The target was an aldehyde dehydrogenase domain-containing protein from Hypocreomycetidae.

Target sequence: MASSSLFAQLTAPNGVTYKQPLGLFINNEFVAAQSGQTIEAINPFDESVIARVHAAGVEDVDIAVQAARDAVEGPWGDVTSTERGRLLSRLADLVEAHAETLATIESWDGGKPFHIALQEDMQEVISVFRYYAGYADKLHGQVIETEKD

Starting minibinder: GALAFAYLLEIIKEDPDISDAVRAISLLIVDGDDDDDDDVVVDDDDDDDKVVVDVDASKGSSSLLRLVAALAKALSSPDGNDGVVIVVSSSSSS

Co-folded model of the target and the binder:
Amino acid sequence: MASSSLFAQLTAPNGVTYKQPLGLFINNEFVAAQSGQTIEAINPFDESVIARVHAAGVEDVDIAVQAARDAVEGPWGDVTSTERGRLLSRLADLVEAHAETLATIESWDGGKPFHIALQEDMQEVISVFRYYAGYADKLHGQVIETEKD
Amino acid sequence: GALAFAYLLEIIKEDPDISDAVRAISLLIVDGDDDDDDDVVVDDDDDDDKVVVDVDASKGSSSLLRLVAALAKALSSPDGNDGVVIVVSSSSSS
Repeated sequence: MASSSLFAQLTAPNGVTYKQPLGLFINNEFVAAQSGQTIEAINPFDESVIARVHAAGVEDVDIAVQAARDAVEGPWGDVTSTERGRLLSRLADLVEAHAETLATIESWDGGKPFHIALQEDMQEVISVFRYYAGYADKLHGQVIETEKD
Repeated sequence: GALAFAYLLEIIKEDPDISDAVRAISLLIVDGDDDDDDDVVVDDDDDDDKVVVDVDASKGSSSLLRLVAALAKALSSPDGNDGVVIVVSSSSSS
């Protein structure tokens, strides 16, 4: 059965259609809250409902904390700083490719004009990912390769 | 806000080359109307490597940028990434 409570196809006021996750994100999956509780996400401009999203409780927090601990002890803990830099650069590219949709959602739920979300917020997001990508790569090259040999 | 960040997490998850980057990241949304602070955080003052994002949706002030900054910081430092649980409070009664 399709998990319609975890995703919804939405059409924003500017006509952009996209698949909105509605669940909690834990262990690389969107999941329902243990209690089944939901709340409405509201567009503050006109008080219309955007979607119903799952609301976390104490049990969900415990699950999320354990999942984070397990991930650190797994393969993710072995990822090098060079590879972390590559991942961060890929994230910047991904934001750039989806900037209109991300700005649409940010404008809709946050009450910002779309052009501000697109031209300022998305550019700042892209810059943050690219900054950290360069930082991670520089630390790897500076510390490891020159002092051992 | 939280809806944009959740969309970002979904498109990251669908990219098999980078999907493991968010396995240590959780996004929880809590009901701001029924809780005193509803800040469900893993901040215990004994650990300097935790990341807390308290997003007060009642003002409409939560930004994708703050959530992205938490993700980017976690990804950039192996020692600083003990797992990050990002908690966003959502209030529909602003």

Nobody measured binding here; every structure and outcome was a computed prediction.

## Step 1: L8K, E10V, S77R

Basically, L8K, E10V and S77R pushed predicted binding downward, so the starting design remained the parent. In the binder's first helix, Leu8 had rested against target Leu102 and Phe129; lysine traded Leu102 for Val95. Binder Val10 lost target Phe7, while binder Arg77 gained a backbone hydrogen bond with target Arg84. A charge among hydrophobic residues was a plausible cost, though the substitutions were not separated.

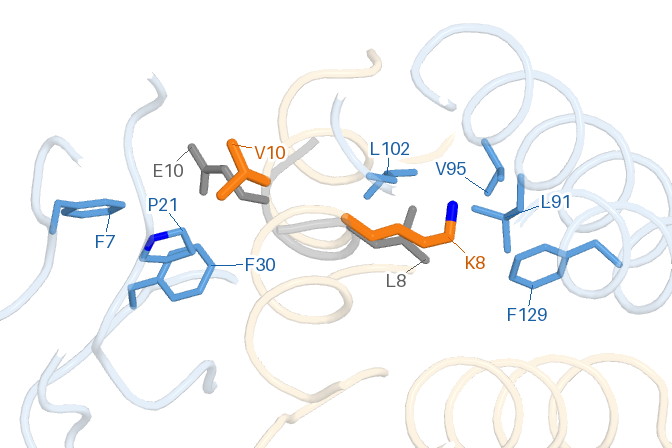
E10V and L8K near target Phe7, Leu102 and Phe129, with old side chains gray, new ones orange and target residues blue. Throughout, dashed lines are the polar contacts of just the one model drawn; the text goes by what most predictions agree on, which may be fewer bonds.

## Step 2: D17A, K73Q

D17A with K73Q yielded a binder predicted to grip about as firmly as the parent, and neither was kept. Binder loop position 17 only grazed target Arg90, as aspartate or alanine. In the second helix, Gln73 settled closer to target Tyr132 than lysine had. Apparently neither charge mattered much.

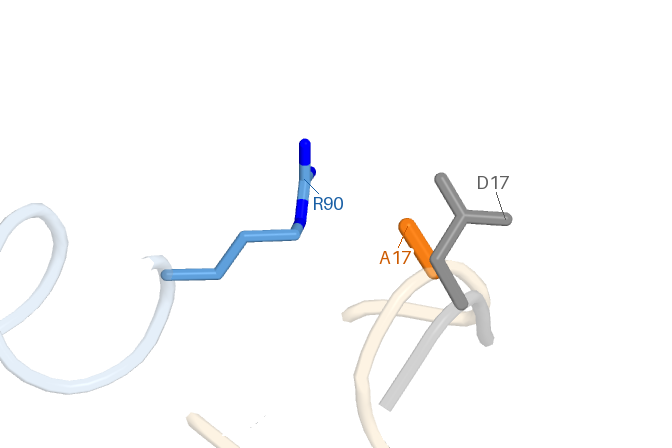
D17A beside target Arg90.

## Step 3: K13Q, L64A

The modelled interaction suffered with K13Q and L64A, and we kept the parent. Binder Gln13 hydrogen-bonded to the backbone of target Asn28, which lysine had simply leaned against. Binder Leu64, in the second helix, had lain against target Glu106, Met122 and Val125, whereas alanine only brushed Glu106. That lost hydrophobic bulk was the likelier culprit.

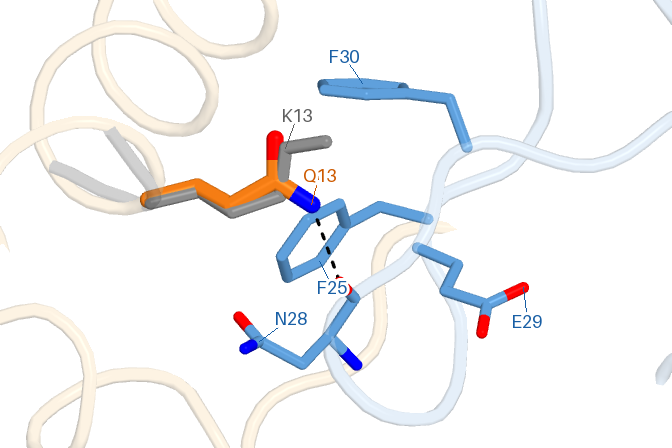
K13Q near target Phe25, Asn28, Glu29 and Phe30.

## Step 4: L8R, V42F, S92E

L8R, V42F and S92E were predicted to leave a far poorer binder, and were dropped. Binder Arg8 kept target Leu102 and formed a salt bridge with Glu106, but left Phe129. Binder Phe42 lost valine's contact with target Val65, and binder Glu92 made no lasting contact. Position 8 again seemed ill-suited to charge, even with a partner, though the loop substitutions may have contributed.

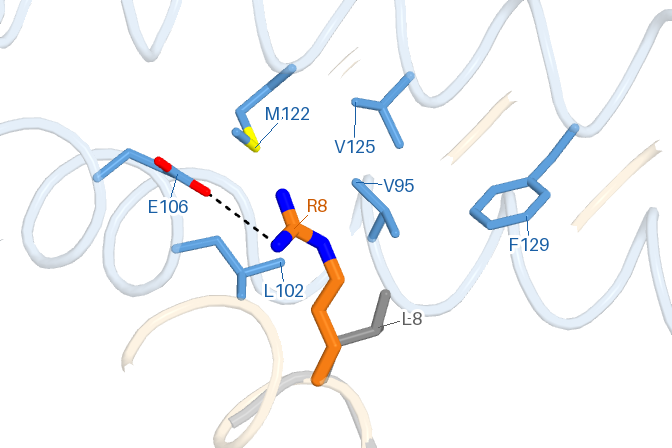
L8R among target Leu102, Glu106 and Phe129.

## Step 5: A21L, I25L, A74I

With A21L, I25L and A74I, binding was expected to stay about level, so the parent stood. Binder loop residue Leu21 reached target Trp76 and Leu91, filling more space than alanine. Binder position 25 still only skimmed the target, and Ile74 found no stable partner. Extra hydrophobic contact brought no evident reward.

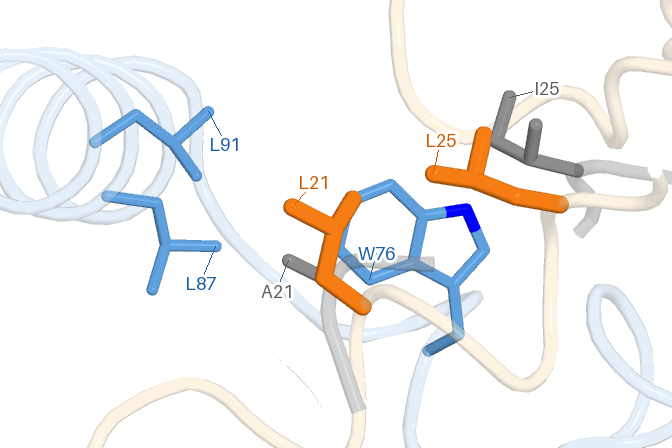
A21L and I25L, with target Trp76, Leu87 and Leu91.

## Step 6: G60N, L64F

After G60N and L64F, predicted affinity was about the same, and neither went forward. Binder loop position 60 stayed clear of the target. Binder Phe64 lost a backbone hydrogen bond with target Glu106 but still covered Glu106, Met122 and Val125. Set beside the alanine, this suggested that the site wanted a large hydrophobic group, aliphatic or aromatic.

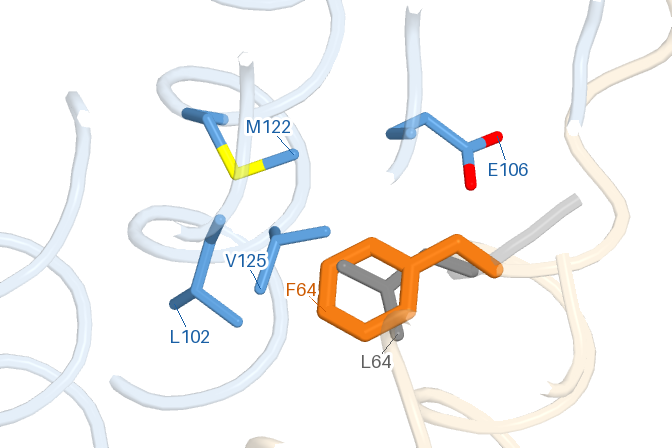
L64F near target Glu106, Met122 and Val125.

## Step 7: K73R, P78A

K73R and P78A left predicted binding essentially where it was, and were set aside. Binder Arg73 lay against target Tyr132, as glutamine had. In the following binder loop, Ala78 swapped proline's glancing contact with target Arg84 for equally faint ones with Ser81 and Leu139. Both positions looked tolerant.

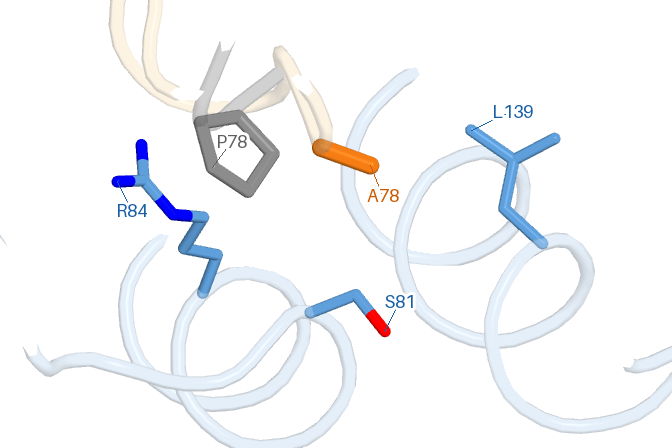
P78A near target Ser81, Arg84 and Leu139.

## Step 8: S62N, A69K, S76A

S62N, A69K and S76A yielded a binder predicted to grip more firmly, and it became the parent. In the binder's second helix, Lys69 lay against target Val128, which alanine had hardly reached, and Ala76 kept serine's contact with target Tyr132. Binder Asn62 lost a faint contact with target Glu106, while binder Val51 gained target Ala68 and Arg69. Lysine's long hydrocarbon stem and alanine's preference for helices may both have helped, but no substitution could claim the credit.

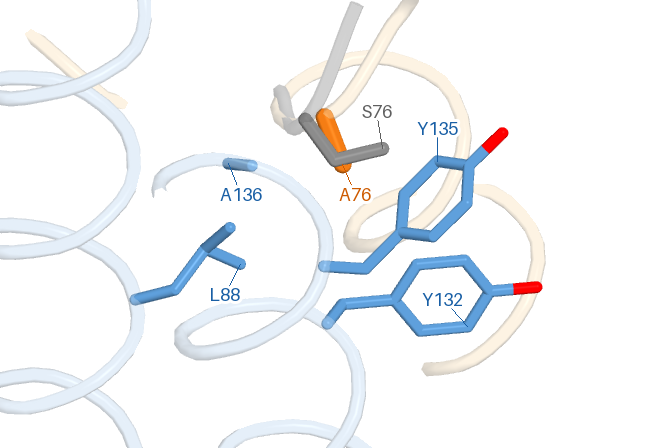
S76A near target Leu88, Tyr132, Tyr135 and Ala136.

## Step 9: D31W, K73R

The predicted interaction suffered with D31W and K73R, so both were discarded. On the binder's first strand, Trp31 touched target Ile39 just as aspartate had, and binder Arg73 stayed against target Tyr132. Since K73R had seemed harmless in the earlier parent, suspicion fell on the bulky tryptophan, but these contacts did not explain the decline.

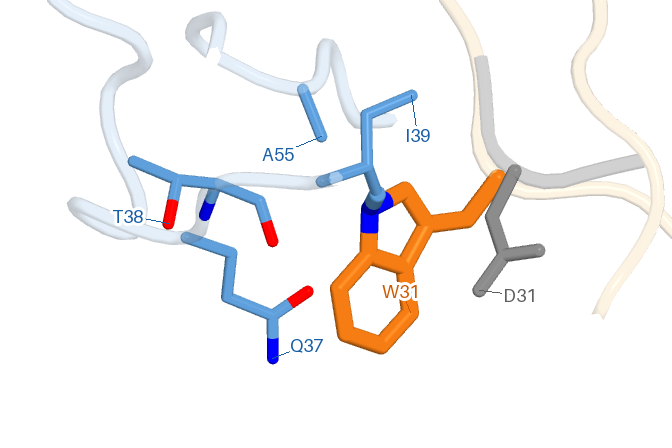
D31W near target Gln37, Thr38, Ile39 and Ala55.

## Step 10: G1K, L28M, I29L

G1K, L28M and I29L were predicted to make a much poorer binder, and the parent stayed. Binder Lys1 formed a salt bridge with target Asp109, but glycine's backbone hydrogen bond with target Glu106 disappeared, as did binder Ala4's with Asp109. On the first strand, Met28 kept leucine's target partners and added Asp60, while Leu29 traded target Val53 for Ile39. A disturbed N-terminus or a poorer strand fit might have been responsible; the contacts could not settle it.

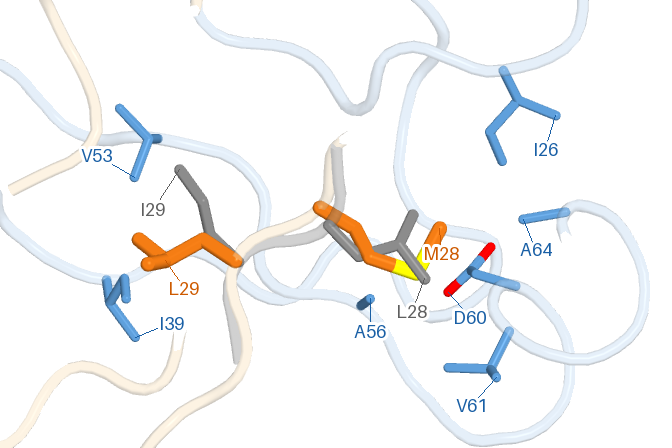
L28M and I29L near target Ile26, Ile39, Val53, Ala56 and Val61.

## Step 11: L28F, V51F

With L28F and V51F, binding was expected to decrease, and neither was retained. Binder Leu28 had occupied a hydrophobic pocket of target Leu24, Ile26, Ala56, Val61 and Ala64; phenylalanine lost Ile26. On the second strand, Phe51 gave up valine's hold on target Ala68 and Arg69. The rigid rings perhaps fitted less well than branched side chains.

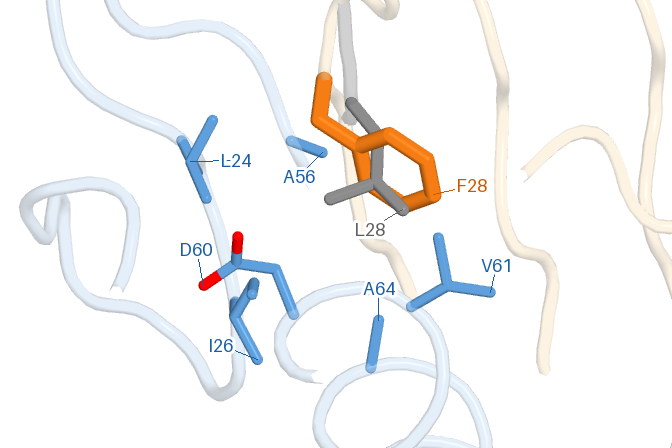
L28F among target Leu24, Ile26, Ala56, Val61 and Ala64.

## Step 12: A24P, A72S, L75E

After A24P, A72S and L75E, predicted affinity was lower, and we stayed with the parent. Binder loop residue Pro24 drew closer to target Ala71 and Trp76. In the second helix, however, Ser72 lost target Phe129, and Glu75 lost target Trp76 and a backbone hydrogen bond with Arg84. Polar groups probably suited this aromatic, oily surface poorly.

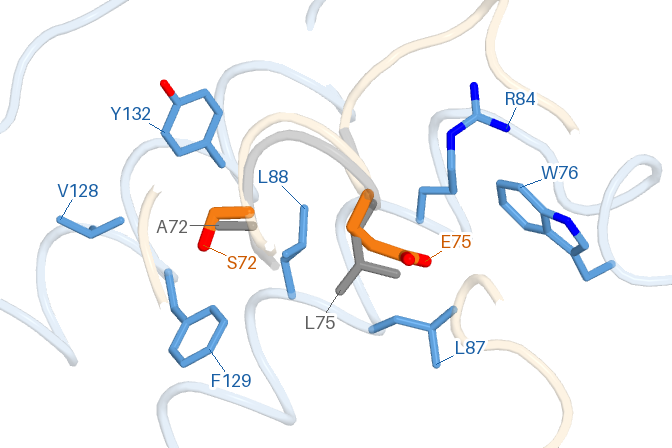
L75E and A72S near target Trp76, Leu88, Phe129 and Tyr132.

## Step 13: L27R, L28Y, L71K

L27R, L28Y and L71K pushed predicted binding sharply downward, and all were dropped. Binder Arg27 lost the backbone pairing with target Phe25, and binder Tyr28 held only Ile26 and Ala64 of the target pocket. In the second helix, Lys71 lost leucine's contact with target Phe129. The whole binder sat differently, probably because its strand and helix were disturbed together.

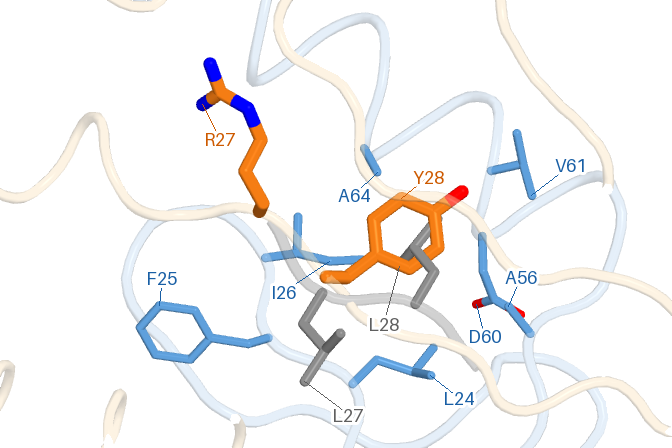
L28Y and L27R near target Leu24, Phe25, Ile26 and Ala64.

## Step 14: Y7K, L28P

Y7K with L28P yielded a binder predicted to grip less firmly, leaving the parent in place. Binder Lys7, in the first helix, kept most of tyrosine's partners, losing target Thr101 but hydrogen-bonding to the backbone of target Lys19. Binder Pro28 retained only target Val61. Proline is short and lacks a backbone NH, so it likely served both pocket and strand poorly.

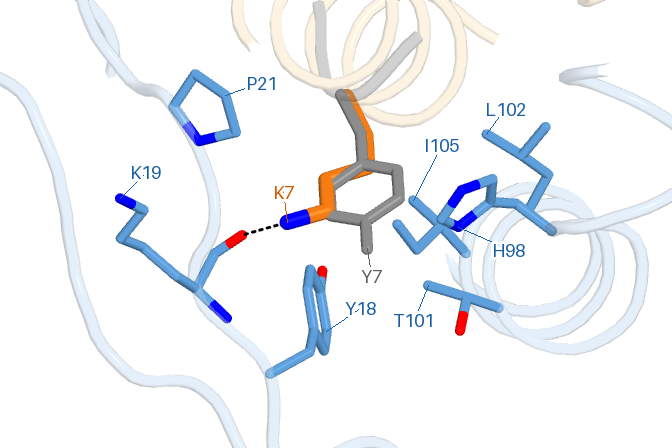
Y7K among target Tyr18, Lys19, Pro21, Thr101, Leu102 and Ile105.

## Step 15: A6H, L65A

The computed interaction suffered with A6H and L65A, and neither was kept. Binder His6 preserved alanine's contacts with target Pro21 and Phe30 and added a hydrogen bond to the backbone of Gly23. Binder Ala65 still touched target Glu124 but no longer reached Val125. As at position 64, shortening a second-helix leucine was a plausible cost, though histidine could also have crowded its site.

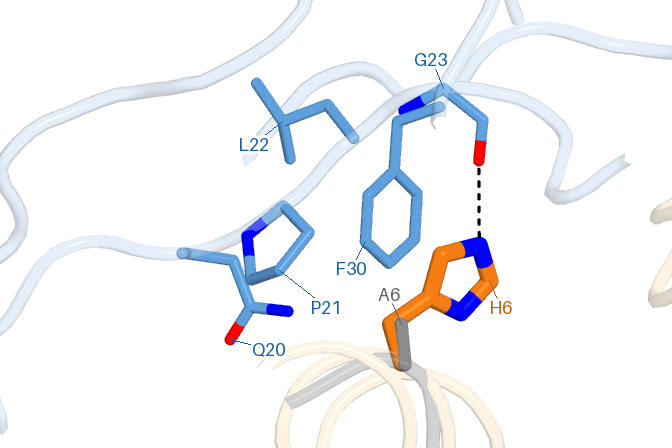
A6H near target Pro21, Gly23 and Phe30.

## Step 16: S26Q, N81P

S26Q and N81P were predicted to make a better binder, and both were carried forward. On the binder's first strand, Ser26 had only skimmed the target; glutamine hydrogen-bonded to the backbone of target Asn27 and lay along Ala64, Ala67 and Ala68. Binder loop residue Asn81 had made no lasting contact, whereas proline nestled against target Trp76, Gly77 and Arg84. Glutamine's reach and proline's rigid, nonpolar ring may each have contributed, even as binder Tyr7 lost target Pro21 and binder Leu8 lost target Phe129.

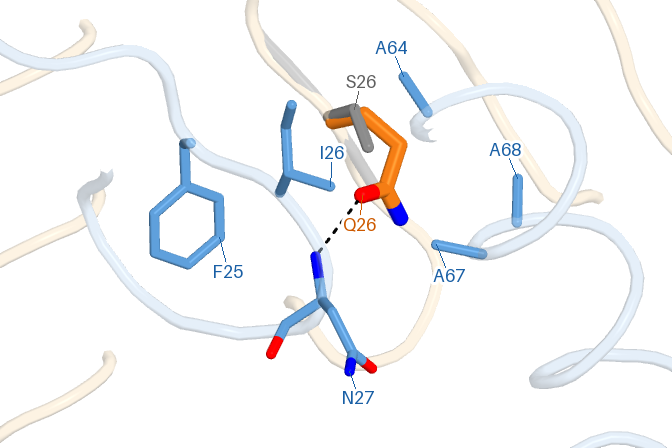
S26Q near target Asn27, Ala64, Ala67 and Ala68.

## What the target asked of a binder

The best design overall came from step 16 and carried S26Q, S62N, A69K, S76A and N81P. It was predicted to bind better than the start, with a confidently modelled interface.

Final sequence: GALAFAYLLEIIKEDPDISDAVRAIQLLIVDGDDDDDDDVVVDDDDDDDKVVVDVDASKGSNSLLRLVKALAKALASPDGPDGVVIVVSSSSSS

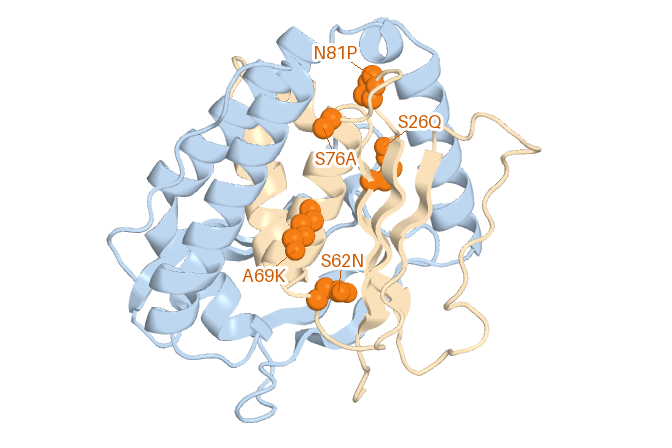
The final complex, with the target pale blue, the binder pale orange and side chains that differ from the start as orange spheres.

Because substitutions always came in groups, the lessons for single positions remained inferences. The predictions favored two binder helices with largely hydrophobic faces. In the first, Tyr7 and Leu8 met target Leu102, with Leu3, Ile11 and Ile12 extending the interface. In the second, they favored bulk at 64 and 65 against target Val125, and nonpolar residues at 71, 72 and 75 against target Phe129 and Trp76.

They also favored a binder strand whose Leu27 and Ile29 paired with the backbone of target Phe25 and Ala56. Between them, Leu28 filled the pocket, and every variant that replaced it fared worse. Around this core, the gains came with binder Gln26 and Pro81 as one group, and Asn62, Lys69 and Ala76 as another.

The predictions argued against charge at binder positions 8, 71 and 75, alanine at 64 or 65, and aromatic rings at 28 or 51. A new salt bridge or hydrogen bond was no guarantee of progress; the favored designs kept the hydrophobic core and strand pairing, and added close contact around them.